# Changing an antibody's interface with a YwpF-like protein

The target is a YwpF-like protein from Bacillaceae: MKSFRLISLQIVDEENVTDIEIKEGLIINKEDASGNWLIEVFVDEKFIPHFEEACEEQKDIVVQVVITKKENDPAAFKSKVCTIKRINGNASILLRGSLTKIKNDYPAMLLEYLLEQGFTGDDLLREFREKIVSRPKIVLPKKV

The starting antibody Fv is: VH: EVQLVESGGGLIQPGGSLRLSCAASGLVFSDYTMHWVRQAPGKGLEWVSVLFYNGITYYADSVKGRFTISRNNSKNTLYLQMNSLRAEDTAIYYCARGDDPQQDSWGQGTLVTVSS VL: DIQMTQSPSSVSASVGDRVTITCRASQGDIIFLAWYQQKPGKAPQLLIYAEDKRESGVPPRFSGSGSGTDFTLTITSLQPEDFASYYCQQTTLFAHVTFGGGTKVEIK

Here is the predicted structure of the unmutated complex.
Amino acid sequence: MKSFRLISLQIVDEENVTDIEIKEGLIINKEDASGNWLIEVFVDEKFIPHFEEACEEQKDIVVQVVITKKENDPAAFKSKVCTIKRINGNASILLRGSLTKIKNDYPAMLLEYLLEQGFTGDDLLREFREKIVSRPKIVLPKKV
Amino acid sequence: EVQLVESGGGLIQPGGSLRLSCAASGLVFSDYTMHWVRQAPGKGLEWVSVLFYNGITYYADSVKGRFTISRNNSKNTLYLQMNSLRAEDTAIYYCARGDDPQQDSWGQGTLVTVSS
Amino acid sequence: DIQMTQSPSSVSASVGDRVTITCRASQGDIIFLAWYQQKPGKAPQLLIYAEDKRESGVPPRFSGSGSGTDFTLTITSLQPEDFASYYCQQTTLFAHVTFGGGTKVEIK
């Protein structure tokens, strides 16, 4: 079996997409009976809080990753955080998960956000083109 | 067939320095993660260091700051620079190839003895 | 760091015996567990990788099992060439490696 380099990792839930800046990352299909994939990322220790509750409570999180090349389509994994290991101001985060559908549609979320900010016409188009590439973190208000 | 041959072991006094080499054949060296593993006489295996295919390195706490792993891809050779040697560094040193994520090929080892 | 505890430290056995060696991790889920064989004066050789997969050329009398923190190597009919030391090893994708203390299998 063969590992592949991760280009990016994002934590995805119904209300946010959180980009985790990775220094290095690897993914491998374990080829076991349970269909497990293993993901390990090396990150600044400031990102530990994003994983810590999930690790302690063994709750699932959804991560979205880009594998090998920046231009590849992202893949999403329903994952458990297995270990968090502190290494001299950084951390190694290990996840085990399975391939899942992406529930958050970033282009649609971005468009809704820009409309809520009041962008229209040519201004909307320009902002959308810029931000679909830069992919800033956005949070949409809950309706109720 | 992959072959790994270690060299550069010998007798050295405490505080001395030594550089081990591991010559590889039958592989494209830059495509693999490489390890050093040691075994003190009559004892078990102890992992020492890894050089990842992308240049990232890690060290066991017992050697961190004293040992440096490196490679020369044109010579297909892995190195372990060992400084500030101590009696507890006495061991047979093996180089090993990682084949995601396990070590599937090992050299025969080179003996390092640190003694007054 | 994860500590790997192997037992027994040695076992005396006869040709044809079934031998079981165990390895226990000090912490949570082990990601990759391997078993190595080392004959006297020789380098270690990989037997089992990813808990239960035999390396190429390894006889079917060798099998690995286990998950979580508890892992087992089984030799179902011991042969003369199997008298050796055996080590478990855990690793992550970034090669954070730990070996067990070893088990010496000796002729009774």
């Amino acid at each position: 079996m063969k590992s592949f380099r991760l280009i990016s990792l994002q934590i995805v839930d119904e209300e946010n997409v959180t980009d985790i800046e990775i220094k290095e990352g690897l993914i491998i299909n374990k080829e076991d009976a349970s269909g497990n994939w293993l993901i390990e990322v090396f990150v600044d220790e400031k990102f530990i809080p994003h994983f810590e509750e999930a690790c302690e409570e063994q709750k699932d999180i959804v991560v979205q990753v880009v594998i090998t090349k920046k231009e590849n389509d992202p893949a999403a994994f329903k994952s458990k955080v297995c270990t968090i290991k502190r290494i001299n101001g950084n951390a190694s985060i290990l996840l085990r998960g399975s391939l899942t559908k992406i529930k958050n549609d970033y282009p649609a979320m971005l468009l809704e956000y820009l409309l809520e900010q009041g962008f229209t016409g040519d201004d909307l188009l320009r902002e959308f083109r810029e931000k679909i590439v830069s992919r800033p973190k956005i949070v949409l208000p809950k309706k109720v | 067939e992959v072959q790994l041959v270690e060299s550069g072991g010998g007798l050295i006094q405490p505080g001395g320095s030594l550089r081990l080499s591991c010559a590889a054949s039958g592989l494209v060296f830059s495509d693999y993660t490489m390890h050093w593993v040691r075994q003190a006489p009559g004892k078990g295996l102890e992992w020492v260091s890894v050089l990842f295919y992308n240049g990232i390195t890690y060290y066991a706490d017992s050697v961190k700051g004293r040992f440096t792993i490196s490679r020369n891809n044109s010579k297909n050779t892995l190195y372990l620079q060992m400084n500030s040697l101590r009696a507890e560094d006495t061991a047979i040193y093996y180089c090993a190839r990682g084949d995601d994520p396990q070590q599937d090929s090992w050299g025969q080892g080179t003996l390092v003895t640190v003694s007054s | 760091d994860i500590q790997m505890t192997q037992s027994p430290s040695s076992v005396s056995a006869s040709v044809g015996d079934r031998v079981t060696i165990t390895c226990r991790a000090s912490q949570g889920d082990i990601i990759f567990l391997a078993w190595y064989q080392q004959k006297p004066g020789k380098a270690p050789q990989l037997l089992i990788y990813a808990e239960d997969k035999r390396e190429s050329g390894v006889p079917p009398r060798f099998s690995g099992s286990g998950s979580g923190t508890d892992f087992t190597l089984t030799i179902t009919s011991l042969q003369p060439e199997d008298f050796a030391s055996y080590y478990c090893q855990q690793t992550t994708l970034f090669a954070h490696v730990t070996f067990g203390g070893g088990t010496k299998v000796e002729i009774k």

The site lies mostly on strands, where the target's hydrophobic Leu26, Ile28, Leu38, Phe42 and Leu94 sit among charged Glu24, Glu40 and Lys85. Target loops add Met1 and Lys30. Numbering is sequential along each chain. All structures and binding effects described here come from computation, not measurement.

## Design 1: heavy-chain Y53R/D100Y, light-chain Y49F/F94P

Our model suggests that these changes greatly hinder recognition relative to the starting design. No reliable pose emerges, so the new contacts are unknown. Light-chain Phe94 in CDR-H2's neighbouring loop, CDR-L3, originally covers target Glu24 to Leu26 and hydrogen-bonds through its backbone to target Glu40. Proline lacks both an aromatic ring and a backbone NH, a plausible liability.

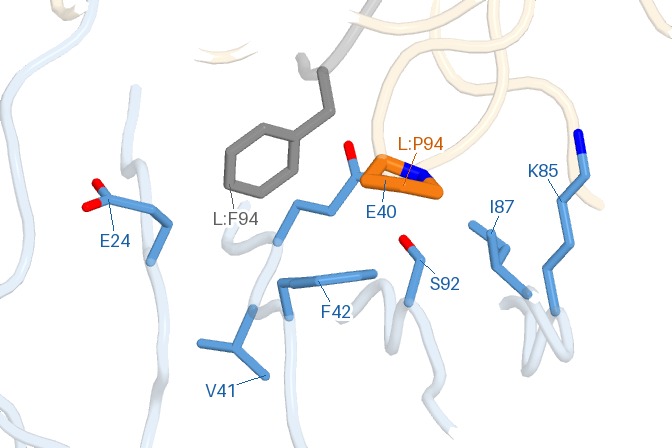
Light-chain F94P is overlaid on the earlier pose, with the old side chain gray, the new one orange and target residues, including Glu24 and Glu40, blue. These views use one predicted model apiece and draw its polar contacts as dashes; the description keeps to bonds found in a majority of the models.

## Design 2: heavy-chain F52H/Y58F, light-chain F32L/E51K

Carrying these changes, the binder is predicted to be severely impaired relative to the start, and its placement is uncertain. Light-chain Glu51 originally forms a salt bridge with target Lys30, so lysine may turn attraction into repulsion.

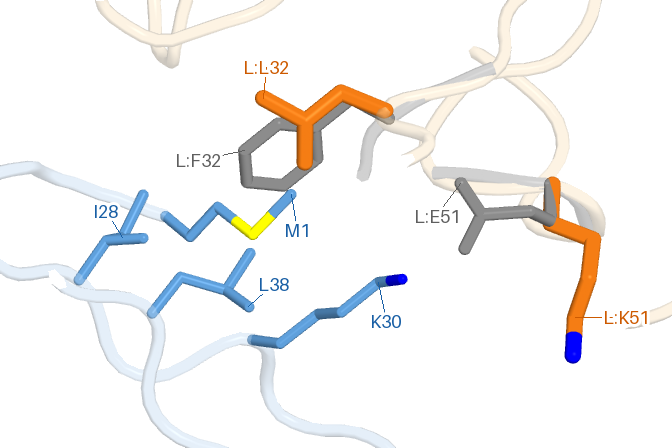
Light-chain F32L/E51K is overlaid on the earlier pose near target Met1, Ile28, Lys30 and Leu38.

## Design 3: heavy-chain Y58L, light-chain T92L/A95R

This variant looks like a far worse binder than the start in the model, again without a dependable pose. Leucine cannot reproduce the side-chain hydrogen bond from light-chain Thr92 to target Glu40, which may contribute.

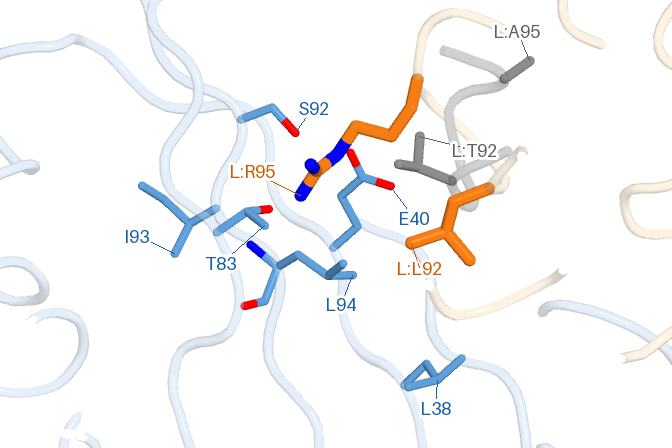
Light-chain T92L/A95R is overlaid on the earlier pose near target Glu40, Thr83 and Ser92.

## Design 4: heavy-chain Y58N, light-chain I31V/E51D

Our model suggests that this combination hinders recognition compared with the start. Light-chain Val31 still meets target Leu38 and Leu94 but loses the backbone hydrogen bond to target Lys30. Light-chain Asp51 keeps its charge yet seems too short for the salt bridge to that lysine. Heavy-chain Asn58 only grazes target Ile87.

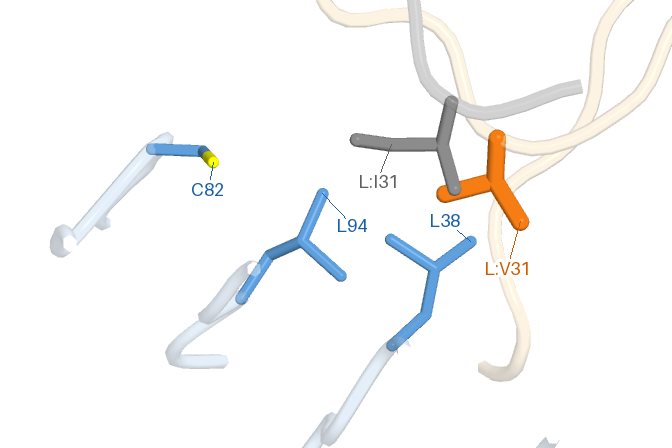
Light-chain I31V is shown beside target Leu38, Cys82 and Leu94.

## Design 5: heavy-chain F52W, light-chain F32M/F94L

With these changes, predicted binding is impaired relative to the start. Heavy-chain Trp52 trades target Leu26 for Glu24, and light-chain Met32 loses target Lys30 and Leu38. Light-chain Leu94 keeps the backbone bond but gives up target Glu24, Gly25 and Val41, suggesting that a flat ring covers these strands better.

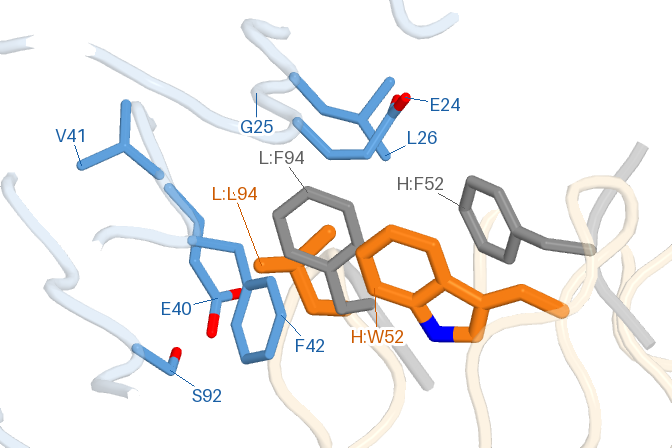
Light-chain F94L and heavy-chain F52W appear with target Glu24, Leu26 and Glu40.

## Design 6: heavy-chain N54K, light-chain I31Q/F32L/L93V

This variant looks like a better binder than the start in the model and becomes the best design so far. Heavy-chain Lys54 rests against target Glu24 and hydrogen-bonds to it through the backbone. Its charge may suit that acidic neighbour, although no salt bridge appears.

Light-chain Gln31 adds contact with target Cys82 and a hydrogen bond to target Arg96. The smaller light-chain Leu32 and Val93 touch less of the target, while light-chain Ala50 gains target Met1 and heavy-chain Tyr58 settles against target Phe42. No single change can take the credit.

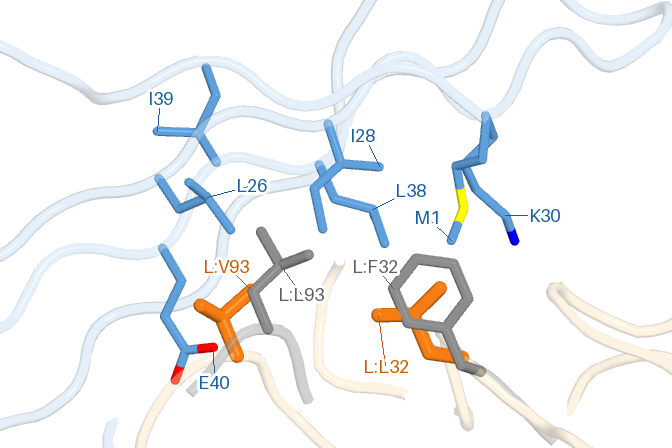
Light-chain F32L/L93V is shown with target Met1, Leu26, Ile28 and Leu38.

## Design 7: heavy-chain Y53W/Y58L, light-chain Q31V/A95R

Our model suggests that these changes enhance recognition over design 6, and all are carried forward. Where light-chain Ala95 hardly reaches target Glu40, arginine forms a salt bridge. It also hydrogen-bonds to the side chains and backbones of target Thr83 and Ser92, a network suited to its long reach and multiple donors.

Heavy-chain Trp53 adds target Leu26, while heavy-chain Leu58 and light-chain Val31 shed contacts. Both Y58L and A95R also occur in design 3, which casts suspicion on T92L there, although the backgrounds differ.

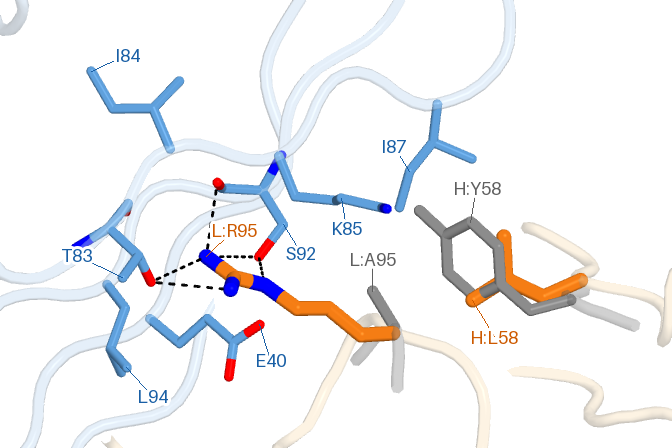
Light-chain A95R and heavy-chain Y58L appear with target Glu40, Thr83, Ile87 and Ser92.

## Design 8: light-chain V31L/K53R/R95A

Carrying these changes, the binder is greatly impaired in predicted binding against design 7, the best design so far. Light-chain Ala95 loses the arginine's network, and light-chain Leu31 leaves target Leu38 and Leu94. A new salt bridge from light-chain Arg53 to target Glu31 apparently cannot compensate.

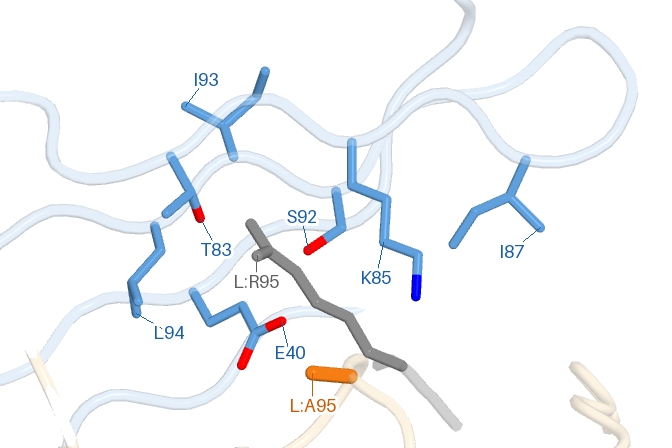
Light-chain R95A is shown beside target Glu40, Thr83 and Ser92.

## Design 9: heavy-chain I56V, light-chain F94L/R95L

In the model, this variant looks like a worse binder than design 7. Light-chain Leu95 touches target Glu40 and Ser92 but offers no charge or side-chain hydrogen bonds, so filling the space seems insufficient. Light-chain Leu94 also covers less of the strands, and heavy-chain Val56 loses target Lys23.

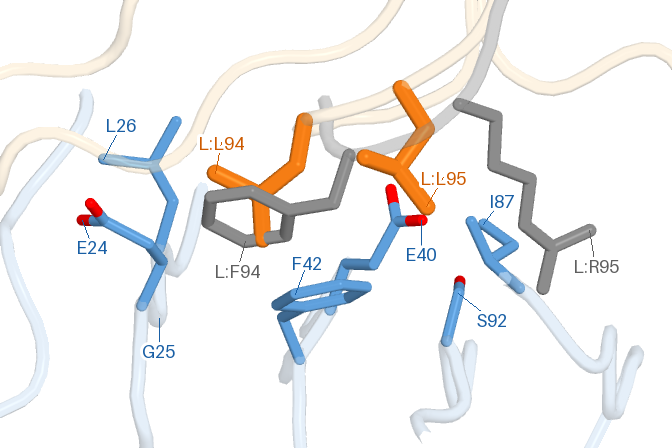
Light-chain F94L/R95L appears with target Glu24, Glu40, Phe42 and Ser92.

## Design 10: heavy-chain D31Y/W53R/I56V, light-chain T92Y

Our model suggests that this set hinders recognition relative to design 7. Heavy-chain Arg53 puts a positive charge near target Arg5, probably replacing favorable ring contact with repulsion. Light-chain Tyr92 reaches target Leu94 but sacrifices the hydrogen bond to target Glu40. Heavy-chain Tyr31 finds no lasting partner.

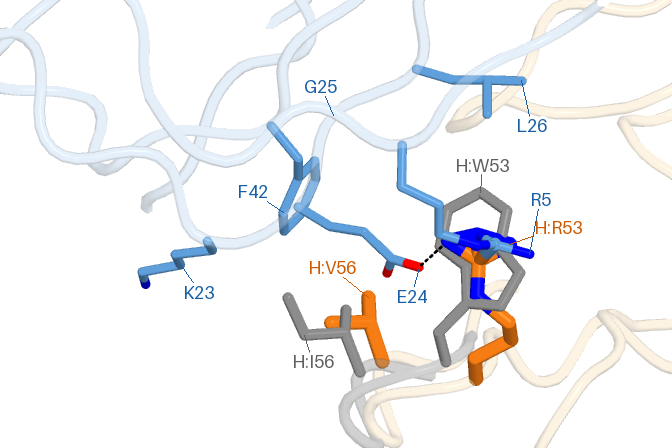
Heavy-chain W53R/I56V is shown with target Arg5, Lys23, Leu26 and Phe42.

## Design 11: heavy-chain W53F/D100N, light-chain H96P

With these changes, predicted binding is improved over design 7, making this the best design so far. Heavy-chain Phe53 retains target Arg5 and Leu26 and adds contact and a backbone hydrogen bond with target Glu24, perhaps because the smaller ring sits closer.

Heavy-chain Asn100 keeps the hydrogen bond to target Ser3 and adds one to the backbone of target Met1; unlike aspartate, its side chain can donate as well as accept. Light-chain Pro96 only brushes target Ile87, so any contribution may come through loop shape.

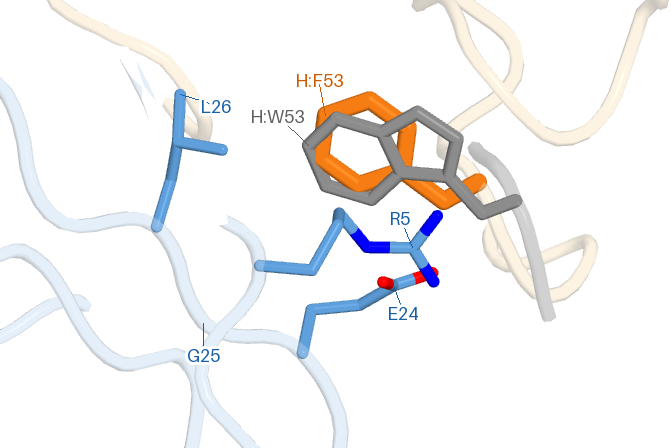
Heavy-chain W53F appears beside target Arg5, Glu24, Gly25 and Leu26.

## Design 12: heavy-chain K54S/N100D, light-chain V31I/V93T

This variant looks like a worse binder than design 11 in the prediction. Heavy-chain Asp100 loses the hydrogen bond to target Met1, and heavy-chain Phe53 loses its bond to target Glu24, although heavy-chain Ser54 gains one. Both light-chain replacements keep their partners, so contacts reveal little about their role.

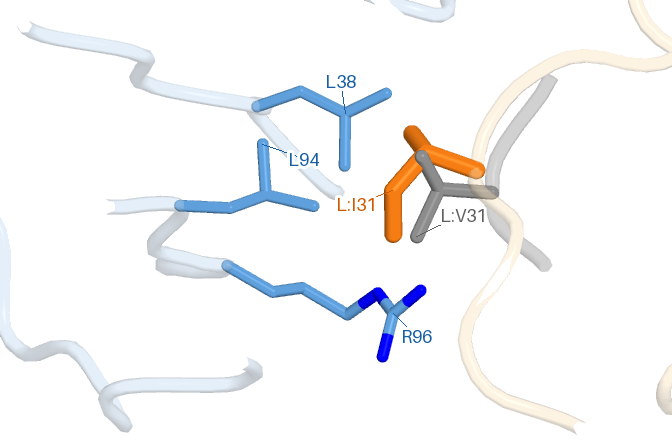
Light-chain V31I is shown with target Leu38, Leu94 and Arg96.

## Design 13: heavy-chain S30R/F53T, light-chain V93I/F94N

Our model suggests that these changes strongly hinder recognition compared with design 11. Heavy-chain Thr53 and light-chain Asn94 abandon most of the surface their aromatic predecessors cover around target Glu24 and Leu26, a likely cost. Heavy-chain Arg30 loses the backbone bond to target Arg5. Extra contact from light-chain Ile93 does not rescue the design.

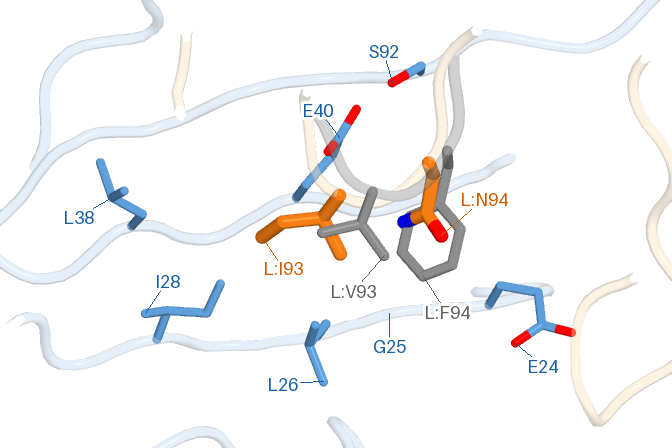
Light-chain V93I/F94N appears with target Glu24, Leu26, Ile28 and Glu40.

## Design 14: heavy-chain S30G/F52Y/I56V/L58G

Carrying this set, the binder is expected to be severely impaired relative to design 11. Heavy-chain Tyr52, Val56 and Gly58 lose target Phe42, Lys23 and Ile87, respectively. The glycines may also loosen their loops, raising the cost of ordering them on binding.

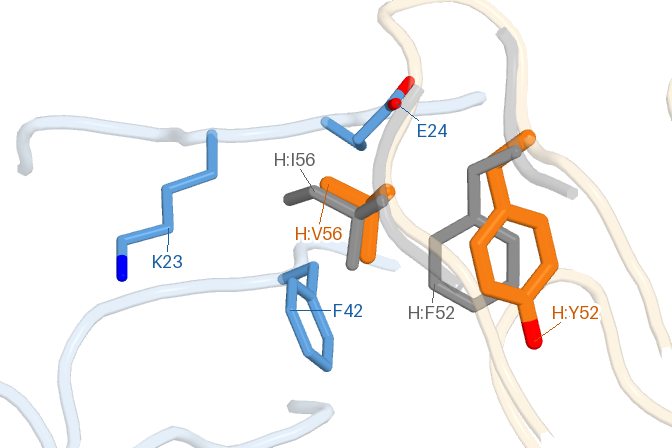
Heavy-chain F52Y/I56V is shown beside target Lys23, Glu24 and Phe42.

## Design 15: heavy-chain F52Y/F53W/N100D/Q102A

The modelled variant looks like a worse binder than design 11. Heavy-chain Tyr52 again loses target Phe42, hinting that its hydroxyl fits poorly, and heavy-chain Asp100 loses target Met1. Light-chain Thr92 and Arg95 also lose their polar links to target Glu40, so changes in one chain can apparently disturb the other.

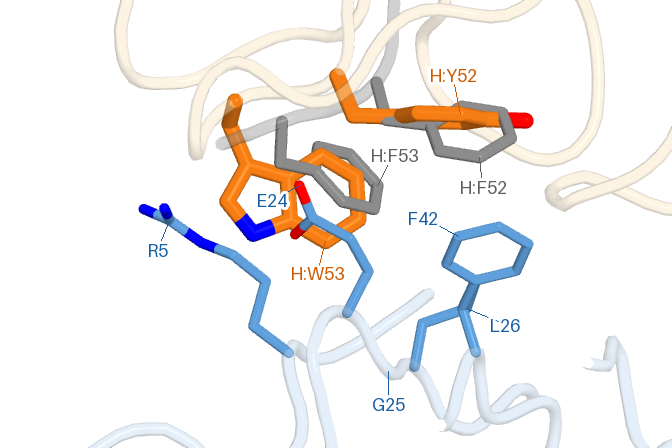
Heavy-chain F52Y/F53W appears with target Arg5, Glu24, Leu26 and Phe42.

## Design 16: light-chain L32A/E51P/F94L

Our model suggests that this combination greatly hinders recognition relative to design 11. Light-chain Ala32 no longer reaches target Met1 or Leu38, and light-chain Pro51 removes the salt bridge to target Lys30. Light-chain Leu94 keeps much of its contact but loses target Gly25 and Leu26. These losses may add up.

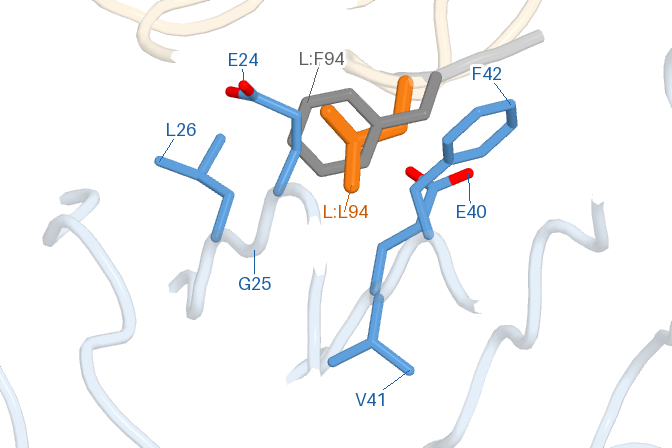
Light-chain F94L is shown with target Gly25, Leu26, Glu40 and Phe42.

## Design 17: heavy-chain D31S/G55M/N100S, light-chain Y49F

With these changes, predicted binding is essentially unchanged from design 11, which is retained. Heavy-chain positions 31 and 55 stay peripheral, and light-chain Phe49 preserves contact with target Met1. Heavy-chain Ser100 still bonds to target Ser3 but not Met1, suggesting that the latter bond is dispensable here.

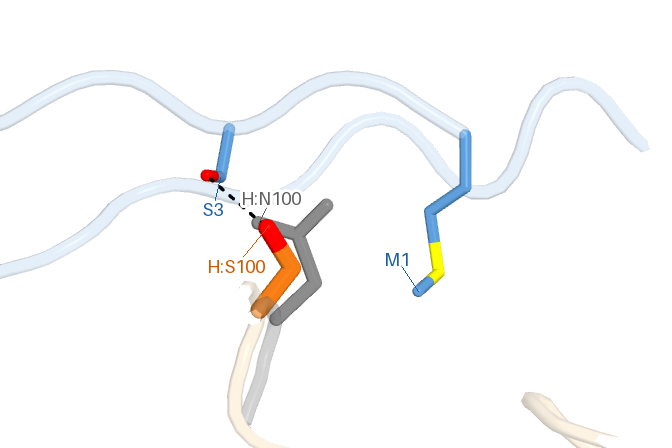
Heavy-chain N100S appears beside target Met1 and Ser3.

## The final design and what the target wants

Design 11 is the overall best, with a confidently modelled interface and far better predicted binding than the start. It carries heavy-chain Y53F/N54K/Y58L/D100N and light-chain I31V/F32L/L93V/A95R/H96P.

Its sequence is: VH: EVQLVESGGGLIQPGGSLRLSCAASGLVFSDYTMHWVRQAPGKGLEWVSVLFFKGITLYADSVKGRFTISRNNSKNTLYLQMNSLRAEDTAIYYCARGDNPQQDSWGQGTLVTVSS VL: DIQMTQSPSSVSASVGDRVTITCRASQGDIVLLAWYQQKPGKAPQLLIYAEDKRESGVPPRFSGSGSGTDFTLTITSLQPEDFASYYCQQTTVFRPVTFGGGTKVEIK

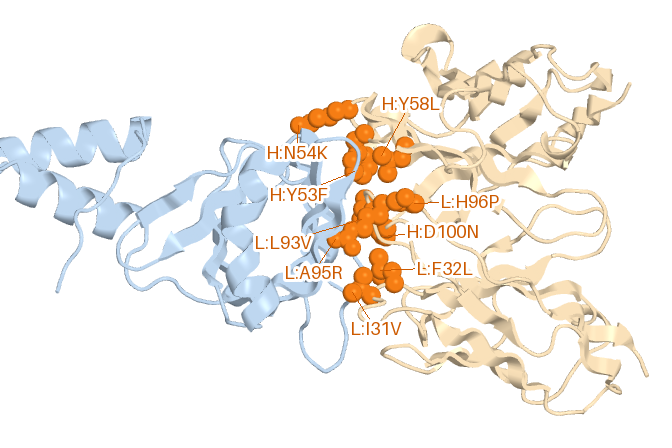
The final complex shows the target in pale blue, the binder in pale orange and side chains that differ from the start as orange spheres.

Because the changes come in groups, individual preferences remain inferences. The predictions favor a light chain organized around target Glu40, with a hydrogen-bonding threonine at 92, backbone bonds from Val93 and aromatic Phe94, and an arginine at 95 that also reaches target Thr83 and Ser92. They also favor light-chain Glu51 opposite target Lys30, and medium-sized nonpolar residues at light-chain 31 and 32 against target Leu38.

On the heavy chain, they favor phenylalanines at 52 and 53 with Lys54 around target Glu24, hydrophobic Ile56 and Leu58 against target Phe42 and Ile87, and a small, neutral, polar residue at 100 for target Ser3.

The predictions disfavor designs that place positive charge against target Arg5 or Lys30, strip the rings from heavy-chain 53 or light-chain 94, or dismantle the polar network around target Glu40.